# Substitutions in a nanobody against an EthD family reductase

The target was an EthD family reductase from an Actinomycetes bacterium: MSKSMLLVLTNPVPGKEAEFEAWYEQQHVPEVLDIPGYVAASRWKKSHLVWPSGRPSVDQSRAALYTVEGDLEEAINALTSRVADGTIVLPDCIDIESIGITPYEFISDTE

The starting nanobody, numbered sequentially along its chain, was: QVQLVESGGGLVQAGDSLRLSCAASGRTLSGYIVAWFRQAPGKEREFVAAIYVALGFTYYADSVRGRFTISKDNAKNTVNLRMNSLKSEDTAIYYCAAIPANKSFGGTGAEKLDYWGQGTQVTVSS

A model of the two together, with the target as the first chain:
């Protein structure tokens, strides 16, 4: 069984951070985990600590990591089709223009 | 609000390709989900395809998946439907419809779309 992850980088709309956190935790994560193939999720907030060397960094202040088992292309299509058909609604509290989504394929675990 | 005008319909033979356009005025389509529906004589309107314009996410009815492609052209403020491998059962009036992307419409229900074009006829002869 294939193992992958989907990295979703997002920003709340300024001033709607509380609404964003509530929506993401209470509605969005459960909706995504109900899609076949999405088996786990974790959510992360960008640290206020800055890497000292000035290396490139992402702009988004939030990350969601989804573990995907099975066919990654099918899992991606299942998510994007539910957004496109209005089954999964993205509310006013998420900044659409800054959403970044990157799928990654498993290489190895460290022991 | 947004006004929608379809174009590109016509008479073609089975196996041909055709490209429909949905041009918008009044508002940019980037804030919308845009969908194509079709209605054959004596039948109810059926969902064909949708696109979440800002993100480029798409969804297709089973009957057209693999043959039709929905896409956007931000510079022209249009959503297009390229139809390949057309069949006689694809004959219908094709409608472009839109809803603000932050509204729930729960899948493929035509009654929930806010804005509609006038339709363009596609006829596929065998």
């Amino acid at each position: 069984m294939s193992k992958s992850m989907l990295l979703v980088l997002t920003n709340p709309v300024p001033g709607k951070e509380a609404e964003f956190e509530a929506w993401y935790e209470q509605q969005h994560v459960p909706e995504v985990l109900d899609i076949p193939g999405y088996v786990a999720a974790s959510r992360w907030k960008k640290s206020h600590l800055v890497w000292p060397s000035g290396r490139p960094s992402v702009d988004q202040s939030r990350a969601a990591l989804y573990t995907v088992e099975g066919d990654l292309e099918e899992a991606i299509n299942a998510l994007t089709s539910r957004v496109a058909d209005g089954t999964i609604v993205l509310p006013d509290c998420i900044d659409i223009e800054s959403i970044g989504i990157t799928p990654y394929e498993f290489i190895s675990d460290t022991e | 609000q947004v006004q929608l005008v379809e174009s590109g319909g016509g008479l073609v033979q089975a196996g041909d390709s055709l490209r429909l356009s949905c041009a918008a005025s009044g508002r940019t389509l980037s804030g919308y989900i845009v969908a194509w529906f079709r209605q054959a004589p004596g039948k109810e309107r059926e969902f064909v395809a949708a696109i979440y314009v800002a993100l480029g996410f798409t969804y297709y009815a089973d009957s057209v998946r693999g043959r039709f492609t929905i896409s956007k052209d931000n510079a022209k403020n249009t959503v297009n439907l390229r139809m390949n491998s057309l069949k006689s059962e694809d004959t219908a009036i094709y409608y472009c419809a839109a809803i603000p992307a932050n509204k729930s419409f729960g899948g493929t229900g035509a009654e929930k779309l806010d804005y509609w074009g006038q339709g363009t006829q596609v006829t596929v002869s065998s």

Every structure and effect described here came from a computational prediction of the interface, and none was measured.

Round 1. The substitution S104W, in the nanobody's CDR3, was predicted to be deleterious and was dropped. Serine had only brushed target G86 and V89, whereas tryptophan lay against target A84, D85 and G86 and hydrogen-bonded to the backbone of the first two. Binder G106 gained a backbone hydrogen bond with target G86, but binder F105 lost its packing on target D85 and G86. The indole apparently took over its neighbour's patch, and the added contacts did not make a better interface.

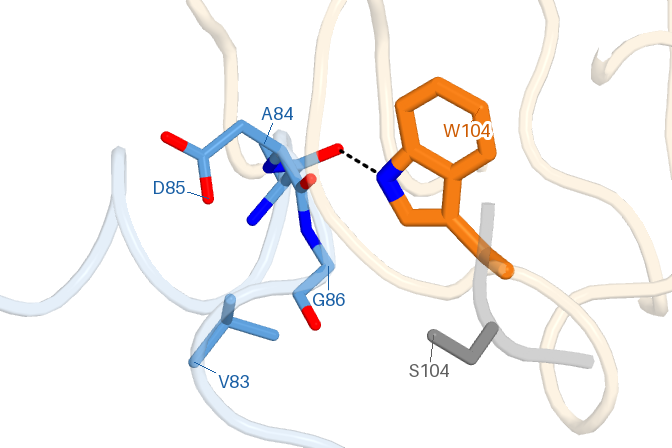
S104W beside target V83, A84, D85 and G86, with the old binder laid onto the new pose (old side chain gray, new one orange, target residues blue). The close-ups each come from a single predicted structure, whose polar contacts are dashed; the text counts only contacts that most of the models share.

Round 2. Together, Y52L in CDR2 and G106T in CDR3 were predicted to be strongly deleterious. Tyrosine had packed against target V83, but leucine merely grazed V83, A84 and L90. Threonine gave up glycine's light contacts with target D85, G86 and T87. New contacts from binder S30, A54 and N102 to target E97, I96 and P91, respectively, did not compensate. Either substitution could have been responsible, and neither was kept.

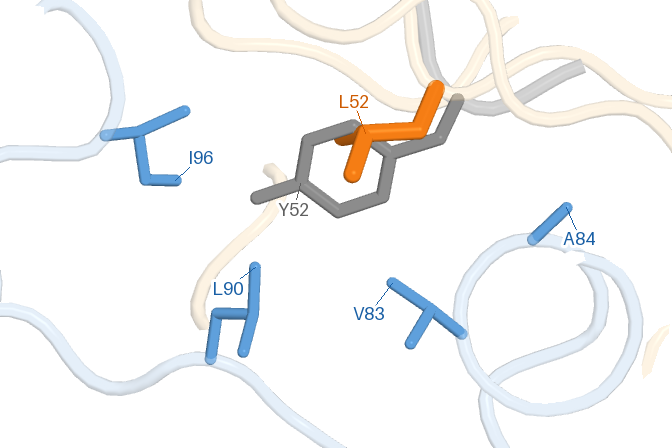
Y52L with target V83, A84, L90 and I96.

Round 3. K112R, in CDR3, was predicted to be beneficial, and this variant became the parent. Neither lysine nor arginine made a lasting contact with the target, and the positive charge was preserved. The contacts did not explain the gain.

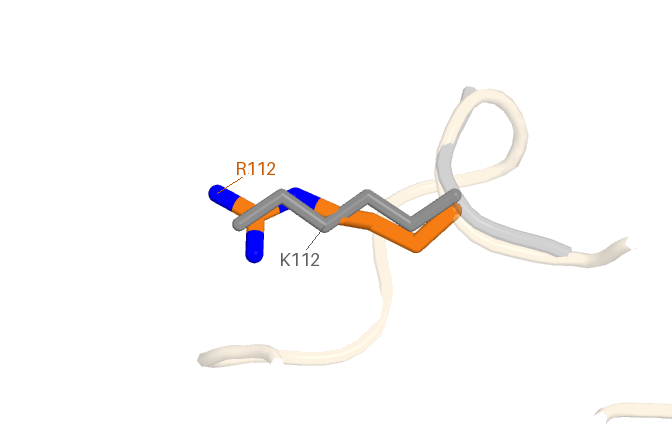
K112R, with no target residue near enough to be drawn.

Round 4. The CDR3 substitution F105I was predicted to be deleterious, so the parent stood. The phenyl ring had rested on target D85 and G86, while isoleucine only skimmed G86. A shorter, branched side chain probably lacked the reach to lie along this stretch of the target.

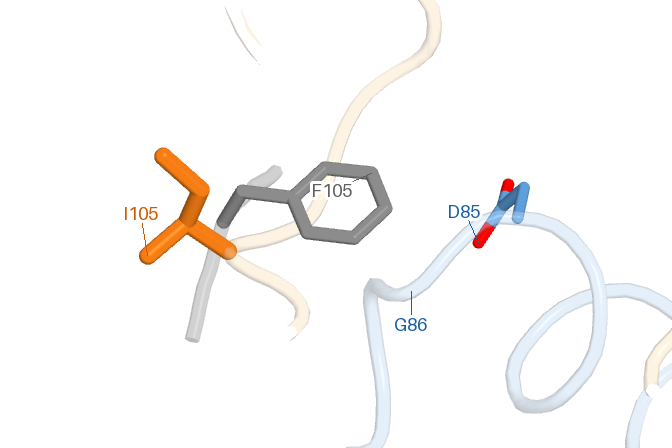
F105I with target D85 and G86.

Round 5. A strongly deleterious effect was predicted for A101V, also in CDR3. Alanine had lightly touched target V89 and L90. Valine kept only the touch on V89, and the adjacent binder residue, N102, lost its hydrogen bond to target D92. The extra bulk may have shifted the loop enough to break that bond.

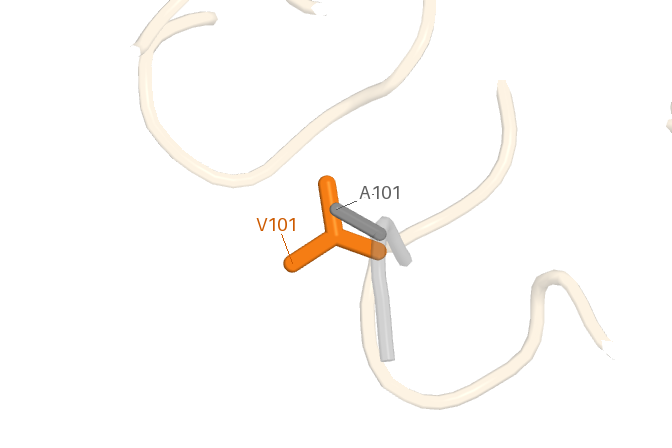
A101V, with no target residue within drawing distance.

Round 6. In CDR1, I33L was predicted to be strongly deleterious. Isoleucine had sat loosely by target V83, A84 and G86 in the parent. Leucine packed against A84, but binder F105 came away from target D85 and G86. Moving the side-chain branch outward may have disturbed how CDR3 sat, though these contacts hardly accounted for so large a penalty.

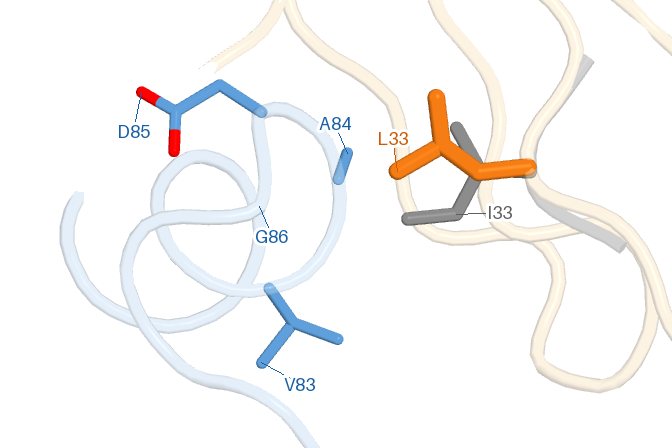
I33L with target V83, A84, D85 and G86.

Round 7. Pairing I33L with N102D in CDR3 was predicted to be strongly deleterious. In the parent, binder I33 had grazed the target and N102 had hydrogen-bonded to target D92, but the variant could not be placed reliably. An aspartate facing D92 would be expected to repel it. However, I33L had already fared badly alone, so the cost of N102D remained unknown.

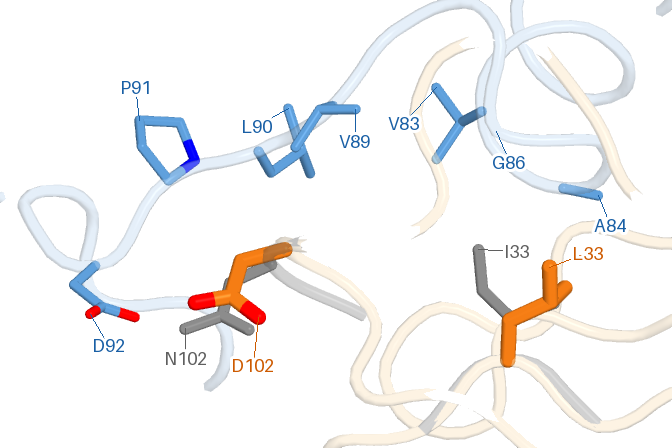
N102D and I33L laid onto the earlier design's pose, with target V83, A84, G86, V89, L90, P91 and D92.

Round 8. For Y52W in CDR2, the prediction was strongly deleterious. Tyrosine had leaned on target V83, and with tryptophan no dependable binding mode emerged. Aromatic character alone was evidently insufficient: the larger ring may not have fitted, or the tyrosine hydroxyl may have mattered.

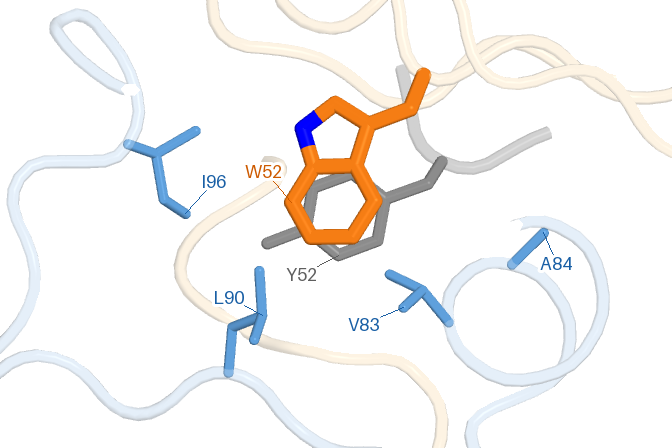
Y52W with target V83, A84, L90 and I96.

Round 9. F57N in CDR2 and S104M in CDR3 were jointly predicted to be strongly deleterious. Binder F57 had covered T80 and V83 on a target helix, whereas S104 had scarcely reached target V89. The variant's position on the target was uncertain. Replacing a hydrophobic ring with a small polar amide was a plausible cause, but this round did not separate the two substitutions.

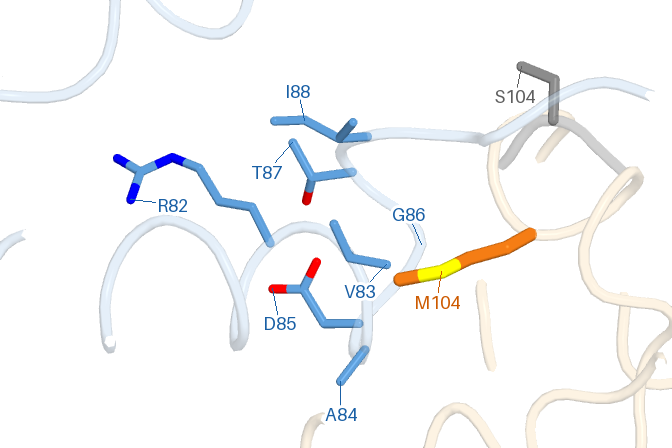
S104M laid onto the earlier design's pose, with target residues R82 through I88.

Round 10. The combination of I33F in CDR1 and K103A in CDR3 was predicted to be strongly deleterious. Both original residues had made only glancing contacts, I33 with target V83, A84 and G86, and K103 with target V89. The modelled complex was too uncertain to interpret. Crowding by a ring at position 33 would fit the leucine result, although loss of the lysine could also have contributed.

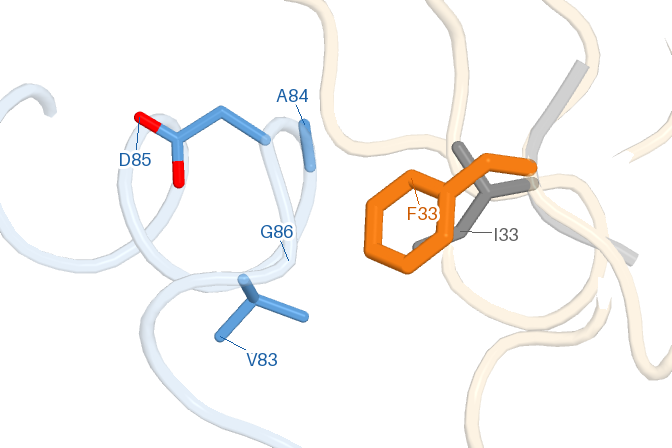
I33F laid onto the earlier design's pose, with target V83, A84, D85 and G86.

Round 11. Two CDR3 substitutions, G106S and T108S, were together predicted to be deleterious, leaving K112R as the parent's only change. Serine at 106 lost glycine's faint contact with target G86, and position 108 had no persistent target contact before or after. Such small differences explained little, though glycine may have allowed a backbone conformation less accessible to other residues.

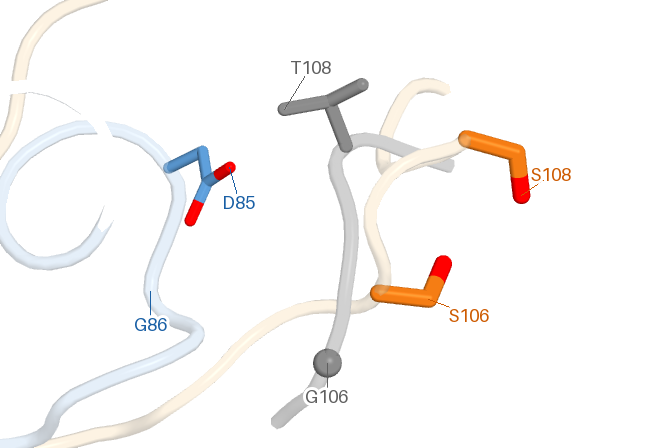
G106S and T108S with target D85 and G86.

Round 12. G107A, in CDR3, was predicted to be beneficial and was carried forward. Glycine had only brushed target D85 and T87 in the parent. Alanine made a backbone-to-backbone hydrogen bond with D85, a bond that glycine had also made in the starting design. Since alanine restricts backbone freedom, it may have steadied the loop in the bonding conformation. Binder F105 lost its packing on target D85 and G86 here too, so that loss alone was unlikely to explain the earlier penalties.

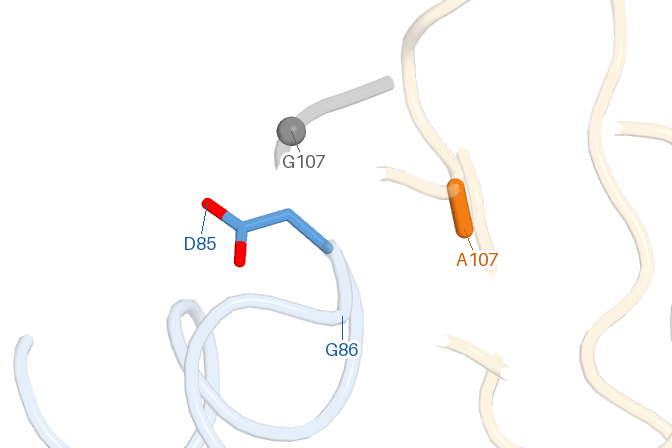
G107A with target D85 and G86, the old binder laid onto the new pose.

Round 13. Made together, I33V in CDR1 and F105K in CDR3 were predicted to be beneficial, and both entered the parent. Valine only grazed target A84, against which isoleucine had packed. Phenylalanine had by then been loosely touching target G86 and V89, whereas lysine packed against V89 and hydrogen-bonded to the backbone of target T87. Its long aliphatic stem and polar tip seemed well suited to a loop offering both a hydrophobic side chain and exposed backbone. Neither substitution was tested alone, so the credit belonged to the pair.

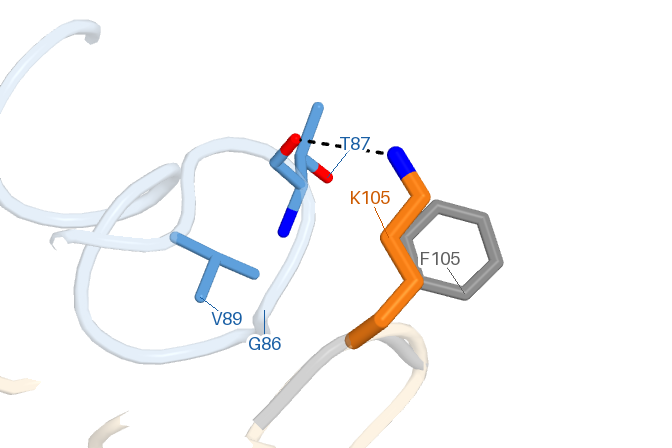
F105K with target G86, T87 and V89.

Round 14. The CDR2 substitution F57T was predicted to be strongly deleterious. Phenylalanine had lain across target T80 and V83, and the threonine variant found no well-defined placement. A small, partly polar side chain presumably could not cover that face of the helix.

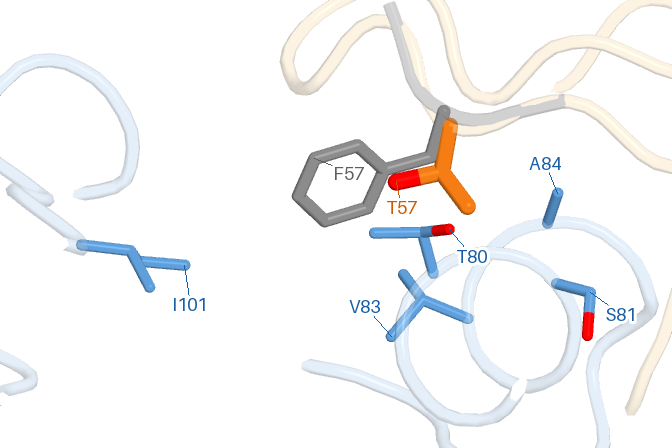
F57T laid onto the earlier design's pose, with target T80, S81, V83, A84 and I101.

Round 15. At the same position, F57I was predicted to be strongly deleterious. Like phenylalanine, isoleucine packed against target T80 and V83. However, two CDR3 hydrogen bonds disappeared, from binder N102 to target D92 and from binder G106 to target G86. Taken with the threonine and asparagine variants, this suggested that hydrophobicity was not enough, and that the ring's size and flat shape helped to orient the whole nanobody.

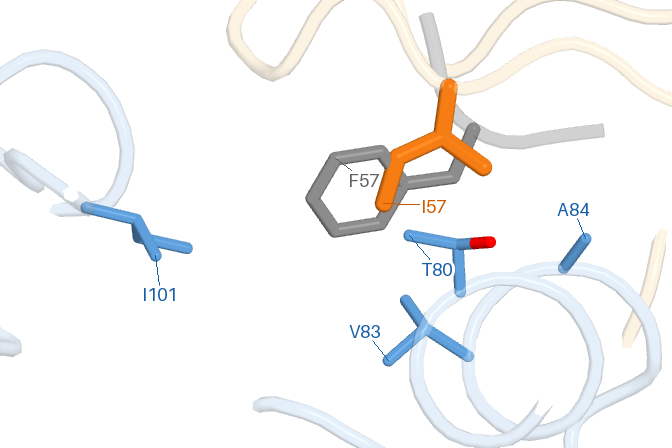
F57I with target T80, V83, A84 and I101.

Round 16. G106L, in CDR3, was predicted to be strongly deleterious and was not kept. Glycine's backbone had hydrogen-bonded to that of target G86. Leucine's bonded to the backbone of target D85 instead, and it also packed against that residue. Binder L55 gained contact with target I99, but binder N102 and T108 lost their packing on target D92 and D85, respectively. Making room for a side chain appeared to have shifted CDR3 along the target.

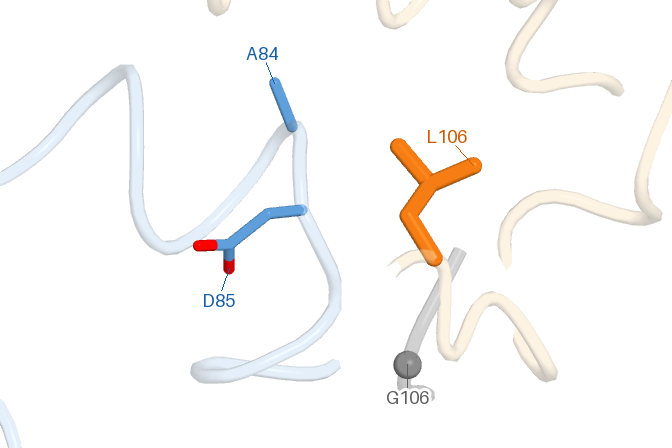
G106L with target A84 and D85, the old binder laid onto the new pose.

The best design was the one from round 13, carrying I33V, F105K, G107A and K112R. It was predicted to be far better than the start, and its interface was modelled with confidence. Its sequence was: QVQLVESGGGLVQAGDSLRLSCAASGRTLSGYVVAWFRQAPGKEREFVAAIYVALGFTYYADSVRGRFTISKDNAKNTVNLRMNSLKSEDTAIYYCAAIPANKSKGATGAERLDYWGQGTQVTVSS

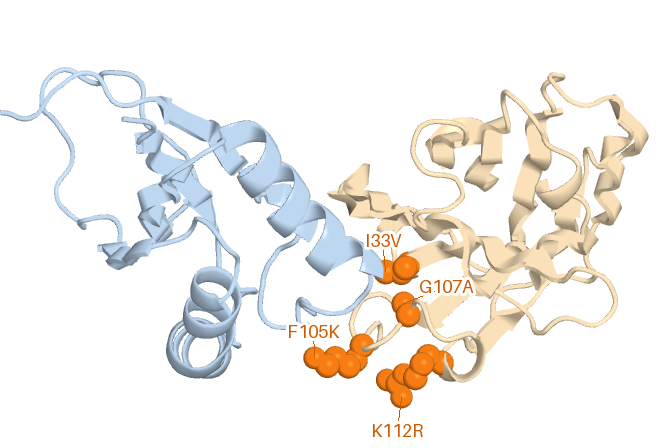
The whole final complex, with the target pale blue, the binder pale orange and the side chains that differ from the start as orange spheres.

Against the target's helices, the predictions favored keeping the aromatic and hydrophobic face of CDR2. Binder F57 sat on target T80 and V83, and binder Y52 on V83. Every replacement tried at these two positions fared much worse, alone or in a pair. Binder L55 on target I96 and binder Y59 on target S81 and D85 completed that face but were never varied.

Along the target's helix end and the loop that follows it, the predictions favored a hydrogen-bonding CDR3. Small binder residues, G106 and A107, paired with the backbone of target G86 and D85, while binder T108 rested on D85. Binder N102 offered a neutral amide to target D92, and the long K105, introduced alongside a compact V33, reached target T87 and V89. Arginine was preferred at binder position 112 for no visible reason. The changes to avoid in the binder were leucine or probably a ring at 33, added bulk at 101 or 104, and replacement of the glycine at 106. Extra local contact was a poor guide when it came with a rearrangement of the neighbouring residues.